# Tuning a minibinder against a Lauvirus endodeoxyribonuclease

The target is an endodeoxyribonuclease, a DNA-cleaving enzyme, from Lauvirus lau218; the sequence used may be just one domain of it.

Target sequence: MYKLTLPYPTIKKKKSLNLLSLNIYRNAHFFLLSKAKKEYAELCFAEFKKHKLVPLKGQIMLKYTLFFKGKRRRDLDNFFSITSKFFNDALVDYGIIEDDDIKVIPNIEINFGGTGDKNYVQIEILQLTK

Starting binder, 79 residues: QELLDEEVLDEIIELLEDRDLDFFELASNLIEALFYNVDIENFSFKISVSRTEDGYYVRLRFYDFETKRYYYYEFYVDV

The target's site combines a strand running from Asn107 to Phe112, a helical face bearing Leu76, Phe80 and Ser81, and a loop containing Arg73. The binder lays its first strand alongside the target's strand and its second helix against the helical face.

All structures and binding verdicts here come from computation, not experiment. Each trial mutates the baseline, the best design so far, and is compared with it.

## Trial 1: F45N

Phe45, in the binder's first strand, packs against target Ile110, Asn111 and Phe112 and shares a backbone hydrogen bond with Phe112. F45N is predicted to leave binding about the same, and the baseline stays. Asparagine loses the packing but still bonds to the Phe112 backbone, which suggests the ring is dispensable.

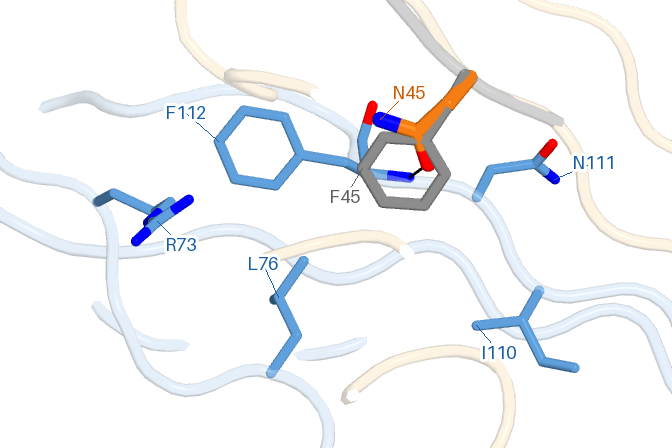
F45N near target Ile110, Asn111 and Phe112, with the old side chain gray, the new one orange and target residues blue. Only one of the repeated predictions is pictured each time, with dashes for its possible hydrogen bonds; the text goes by what most predictions agree on, which may be fewer bonds.

## Trial 2: F35G and V49I

Binder Phe35, in the second helix, rests on target Leu76, while Val49, in the first strand, pairs its backbone with target Ile108. The predicted effect is strongly negative, so both mutations are dropped. The binder can no longer be placed reliably. Glycine may uncover Leu76 and loosen the helix, but neither mutation is tested alone here.

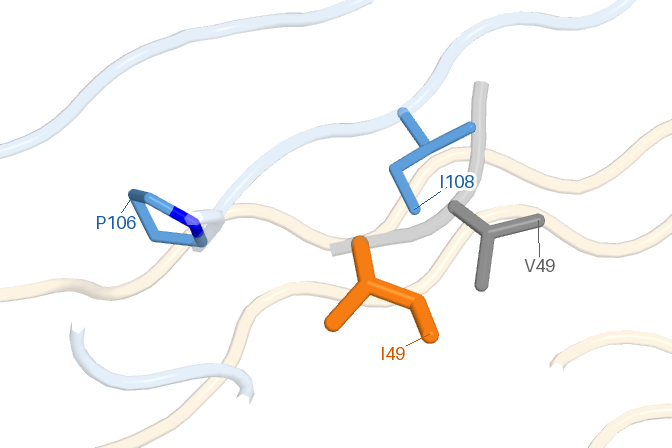
V49I with target Pro106 and Ile108.

## Trial 3: F45S and K46G

Binder Phe45 lies on target Ile110, Asn111 and Phe112, and its strand neighbor Lys46 on Glu109 and Asn111. The pair is neutral by the score and is not kept. Ser45 retains the backbone bond and contact with Phe112, while Gly46 only grazes the target. Binder Phe35 and Ile47 now reach Phe112, perhaps compensating.

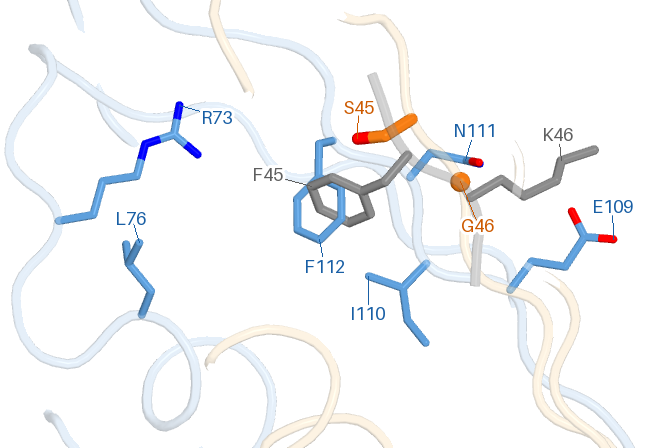
F45S and K46G beside target Glu109, Ile110, Asn111 and Phe112.

## Trial 4: K46R and S48N

On the binder's first strand, Lys46 contacts target Glu109 and Asn111, and Ser48 hydrogen-bonds to target Asn107. The double mutant is predicted to bind more tightly and becomes the baseline. Arg46 adds a salt bridge to Glu109 and a hydrogen bond to Asn111, while Asn48 keeps the Asn107 bond. Longer polar side chains plausibly suit this polar face, though the credit cannot be divided.

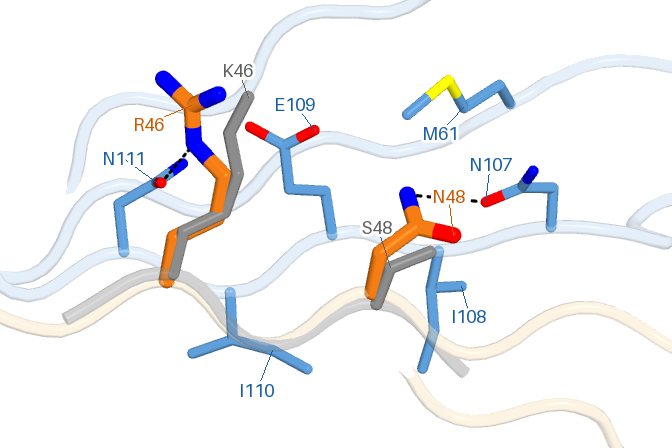
K46R and S48N opposite target Asn107, Glu109 and Asn111.

## Trial 5: F24M

Phe24, in the binder's second helix, touches target Ser84, Asn88, Ile105 and Ile108. Predicted binding hardly moves with F24M, leaving the baseline in place. Methionine settles against target Phe80 and Ile108, apparently trading one set of contacts for a comparable one.

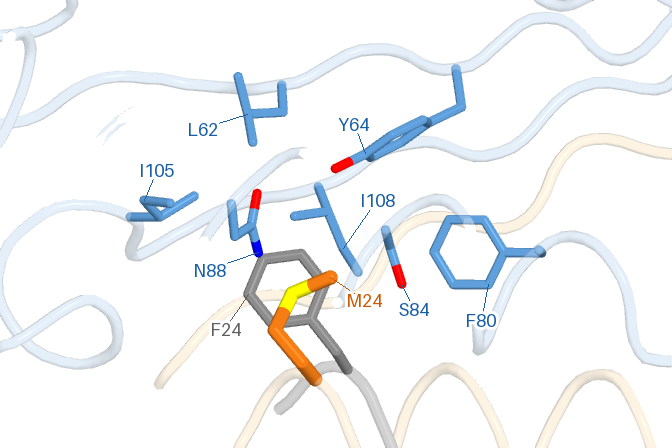
F24M among target Phe80, Ser84, Asn88, Ile105 and Ile108.

## Trial 6: F23W and S44K

Binder Phe23, in the second helix, covers target Ile102 and the stretch from Ile105 to Ile108; Ser44, in the first strand, brushes target Phe112. Together the mutations are predicted to diminish binding and are discarded. Trp23 packs only against Ile108, binder Ala27 loses target Phe80, and Lys44 remains marginal. Tryptophan may be too bulky, although lysine could contribute.

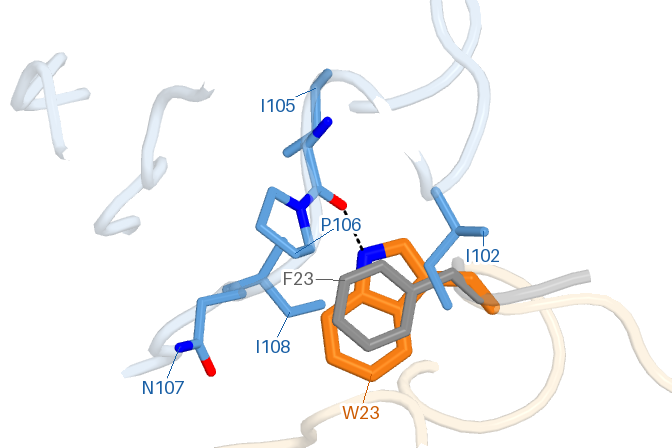
F23W with target Ile102, Ile105, Pro106, Asn107 and Ile108.

## Trial 7: F43M

Phe43, in the binder's first strand, hydrogen-bonds through its backbone to target Arg73. F43M is level with the baseline by the score and is set aside. Methionine makes the same bond, as expected for a contact that needs no particular side chain.

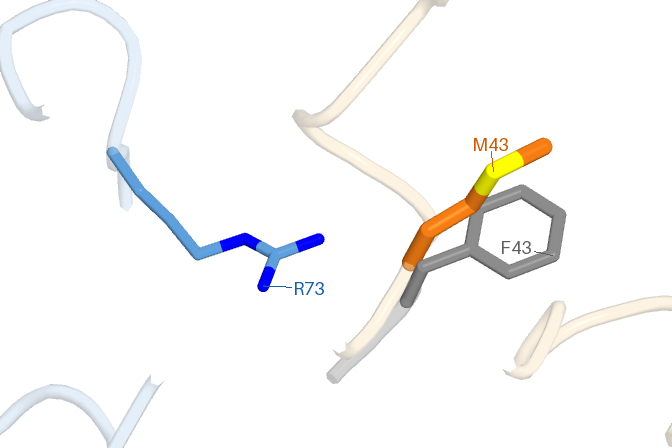
F43M beside target Arg73.

## Trial 8: A27T

Ala27, in the binder's second helix, sits against target Phe80. A27T is predicted to boost binding and is carried forward. Threonine only skims target Phe80 and Ile108, so its own contacts do not explain the gain. New hydrogen bonds from binder Ser28 to target Ser81, and from binder Asn48 to target Glu109, may reflect better seating.

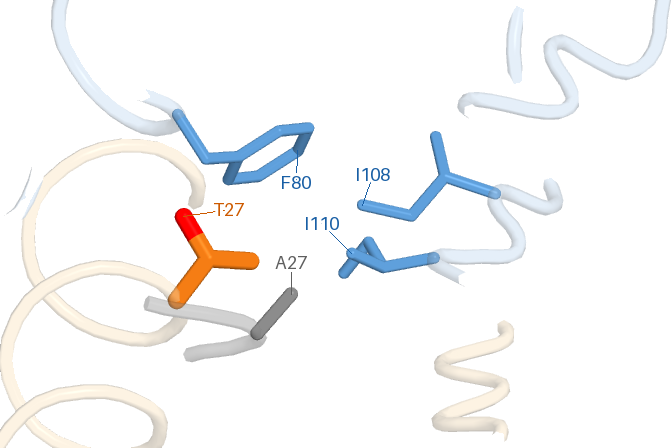
A27T near target Phe80, Ile108 and Ile110.

## Trial 9: F45V

Binder Phe45 packs along target Asn111 and Phe112, pairing its backbone with the latter. The valine variant is predicted to bind more weakly and is rejected. The binder shifts: Val45 pairs with target Ile110 instead, and binder Ile40 and Phe43 lose their bonds to target Arg73. Since asparagine and serine were tolerated, the altered strand register is a likelier cause than the missing ring.

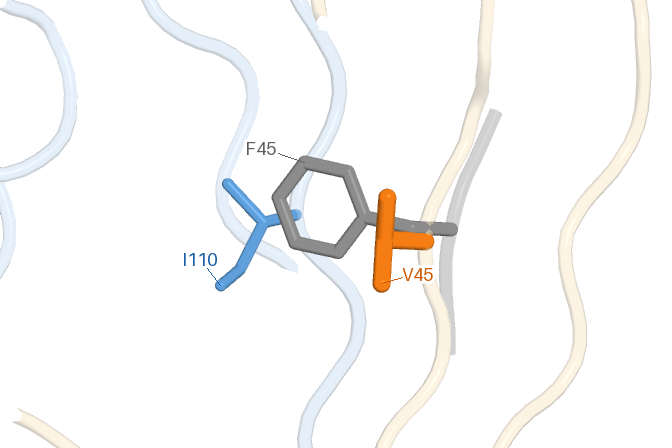
F45V with target Ile110, the old binder overlaid on the new pose.

## Trial 10: N48E

Asn48, in the binder's first strand, hydrogen-bonds to target Asn107 and Glu109. N48E is far inferior by the score, so asparagine stays. Glutamate touches Asn107 but makes neither bond, and binder Ile40 and Phe43 again lose their links to target Arg73. Repulsion from the like-charged Glu109 is a probable reason.

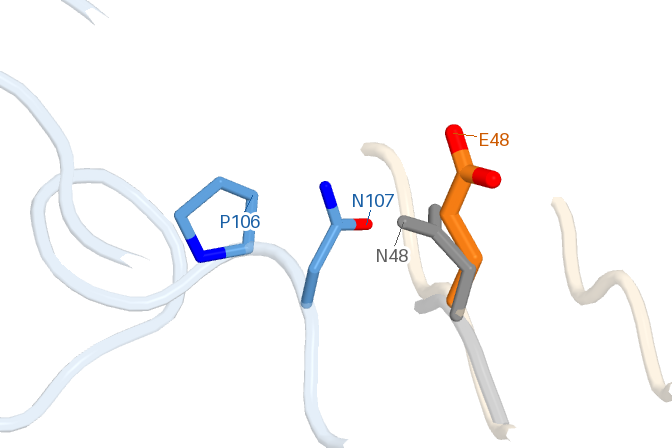
N48E with target Pro106 and Asn107, the old binder overlaid on the new pose.

## Trial 11: S44Y and V49M

In the binder's first strand, Ser44 lightly touches target Phe112, and Val49 is backbone-paired with target Ile108. These mutations are predicted to diminish binding sharply, and neither is kept. Tyr44 packs against Phe112 and Met49 preserves the pairing, but binder Phe65 loses Phe112 and binder Arg46 nears the like-charged target Lys63. The added bulk may disturb the fit, though which mutation is responsible is unclear.

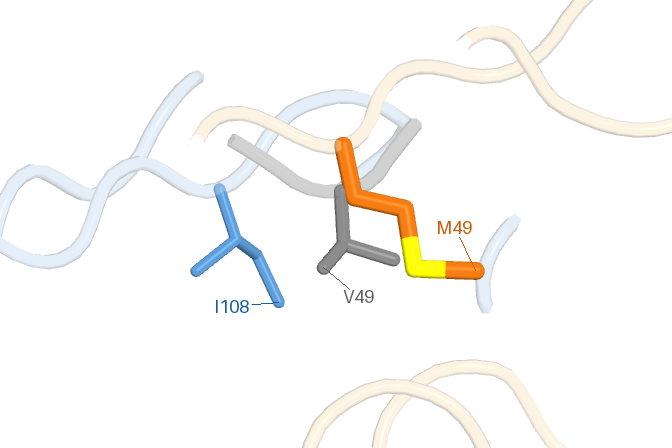
V49M beside target Ile108.

## Trial 12: F24D and V49I

In this baseline, the binder's helical Phe24 lies against target Ser81, Ile82 and Lys85, and Val49 bonds to the target's Ile108 backbone. The predicted effect is negligible, and the baseline holds. Asp24 makes only glancing contact with target Ser84 and Asn88, while Ile49 keeps the bond and adds packing on Ile108. Position 24 seems permissive, unless the two effects cancel.

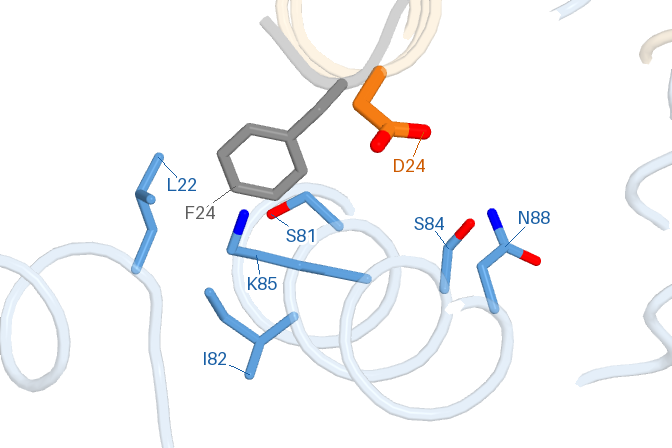
F24D near target Ser81, Ile82, Ser84, Lys85 and Asn88.

## Trial 13: F23I

Phe23, in the binder's second helix, now contacts target Ile102 and Ile108. The predicted effect of F23I is positive, making this the new baseline. Isoleucine nestles against target Pro106, Asn107 and Ile108; binder Phe24 gains target Leu62 and Ser84, and binder Thr27 packs on target Phe80. A smaller hydrophobic side chain probably lets the helix settle, outweighing losses that include binder Arg46's salt bridge.

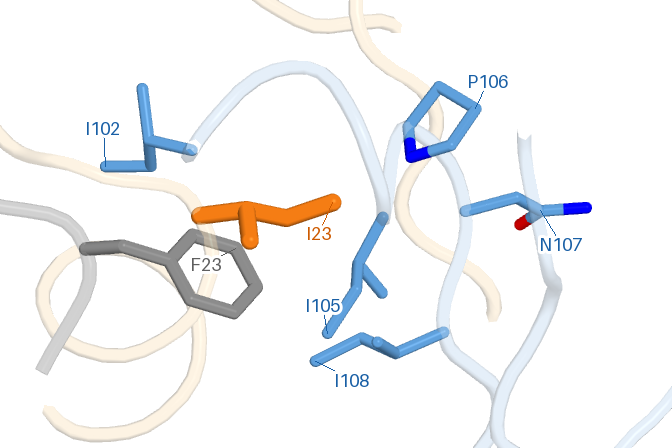
F23I with target Ile102, Pro106, Asn107 and Ile108.

## Trial 14: I23E

Binder Ile23 packs against target Pro106, Asn107 and Ile108. With glutamate there, the design is predicted to bind much more weakly, and isoleucine is retained. Glu23 makes scant contact with target Ile105 and Ile108, and binder Phe24 and Thr27 lose some packing too. A charge is likely ill-suited to this largely nonpolar patch.

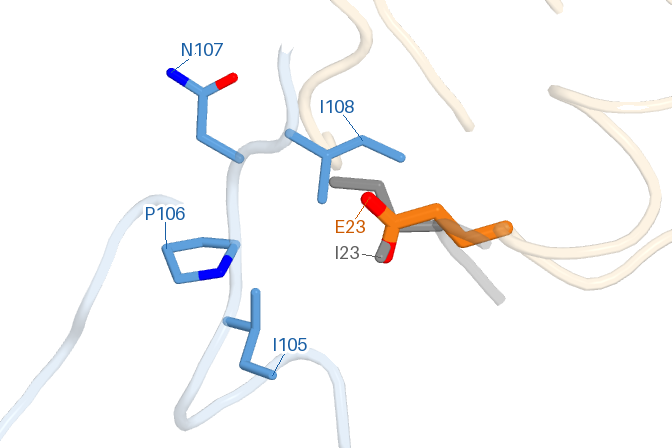
I23E near target Ile105, Pro106, Asn107 and Ile108.

## Trial 15: S28A and V49I

Ser28, in the binder's second helix, hydrogen-bonds to target Ser81, and binder Val49 pairs with target Ile108. The combination is inferior by the score and is dropped. Alanine lacks the hydroxyl for that bond. Ile49 adds packing on Ile108, while binder Ile23 loses target Pro106 and Asn107. Either mutation could account for the decline.

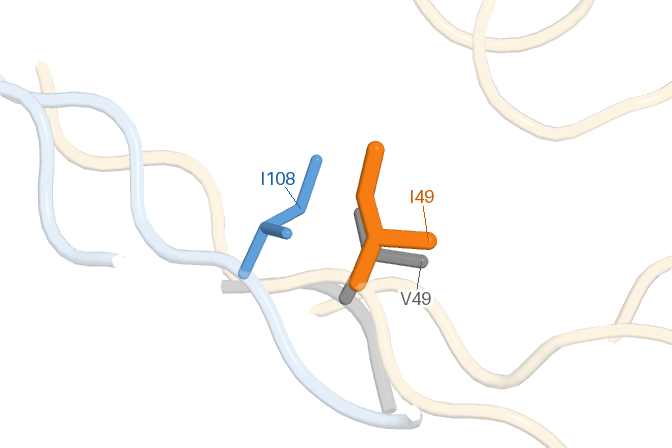
V49I next to target Ile108.

## Trial 16: V49I

Binder Val49, backbone-bonded to target Ile108, is now mutated alone. The predicted effect is negative, so valine remains. Isoleucine again packs on Ile108, but binder Ile23 loses target Pro106 and Asn107, and binder Phe24 loses target Leu62. The extra carbon may crowd the helix in this baseline, given that V49I was tolerated alongside F24D, before F23I. S28A therefore need not explain the previous result.

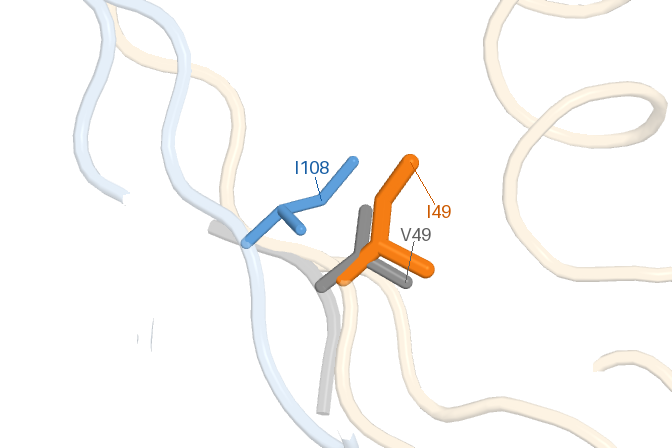
The single mutation V49I with target Ile108.

## Trial 17: E41D

Glu41, in a binder loop, hydrogen-bonds through its backbone to target Arg73. E41D leaves predicted binding essentially unchanged and is not adopted. Aspartate keeps that bond, adds one to the Arg73 backbone and forms a salt bridge with target Arg74. Solvent exposure, or binder Ile31 losing target Leu76, may offset these gains.

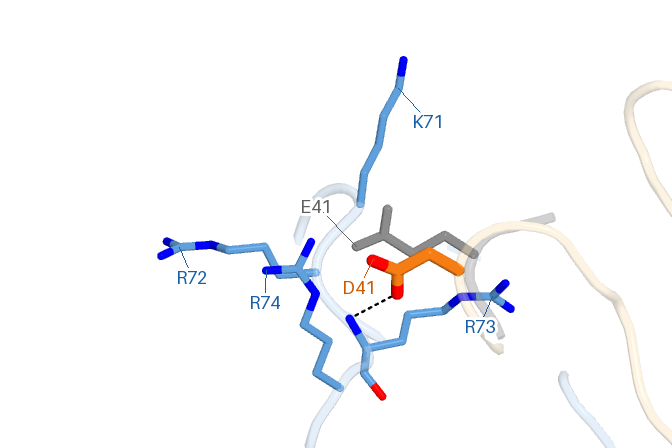
E41D beside target Arg73 and Arg74.

## The final design

The best design comes from trial 13 and carries F23I, A27T, K46R and S48N. It is predicted to bind much more tightly than the starting binder, with a confidently modelled interface.

Final sequence: QELLDEEVLDEIIELLEDRDLDIFELTSNLIEALFYNVDIENFSFRINVSRTEDGYYVRLRFYDFETKRYYYYEFYVDV

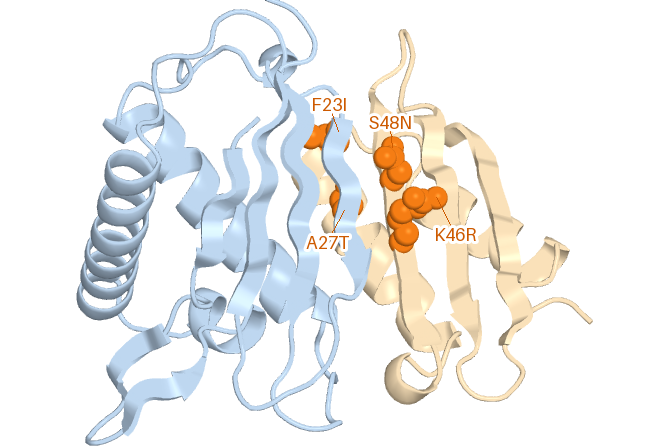
The final complex, with the target pale blue, the binder pale orange and side chains that differ from the start as orange spheres.

## What this target wants from a binder

The predictions favor a binder strand held in register, with positions 45, 47, 49 and 51 backbone-paired to target Phe112, Ile110, Ile108 and Pro106, and the backbone at 40, 41 and 43 bonded to target Arg73. Opposite the target's polar Asn107, Glu109 and Asn111, they favor Arg46 together with Asn48. Valine is the preferred residue at binder position 49.

On the binder's helix, they favor a compact hydrophobic residue at 23 and threonine at 27, with Ile31 and Phe35 covering target Leu76 and Phe80. Binder positions 24, 41 and 43 tolerate the changes tried, as does 45 except for valine.

The predictions argue against glutamate at binder positions 23 and 48, valine at 45 and, in the final design, isoleucine at 49. Trp23, Gly35, Lys44, Tyr44 and Met49 in the binder also warrant caution, though each was tested only as part of a pair.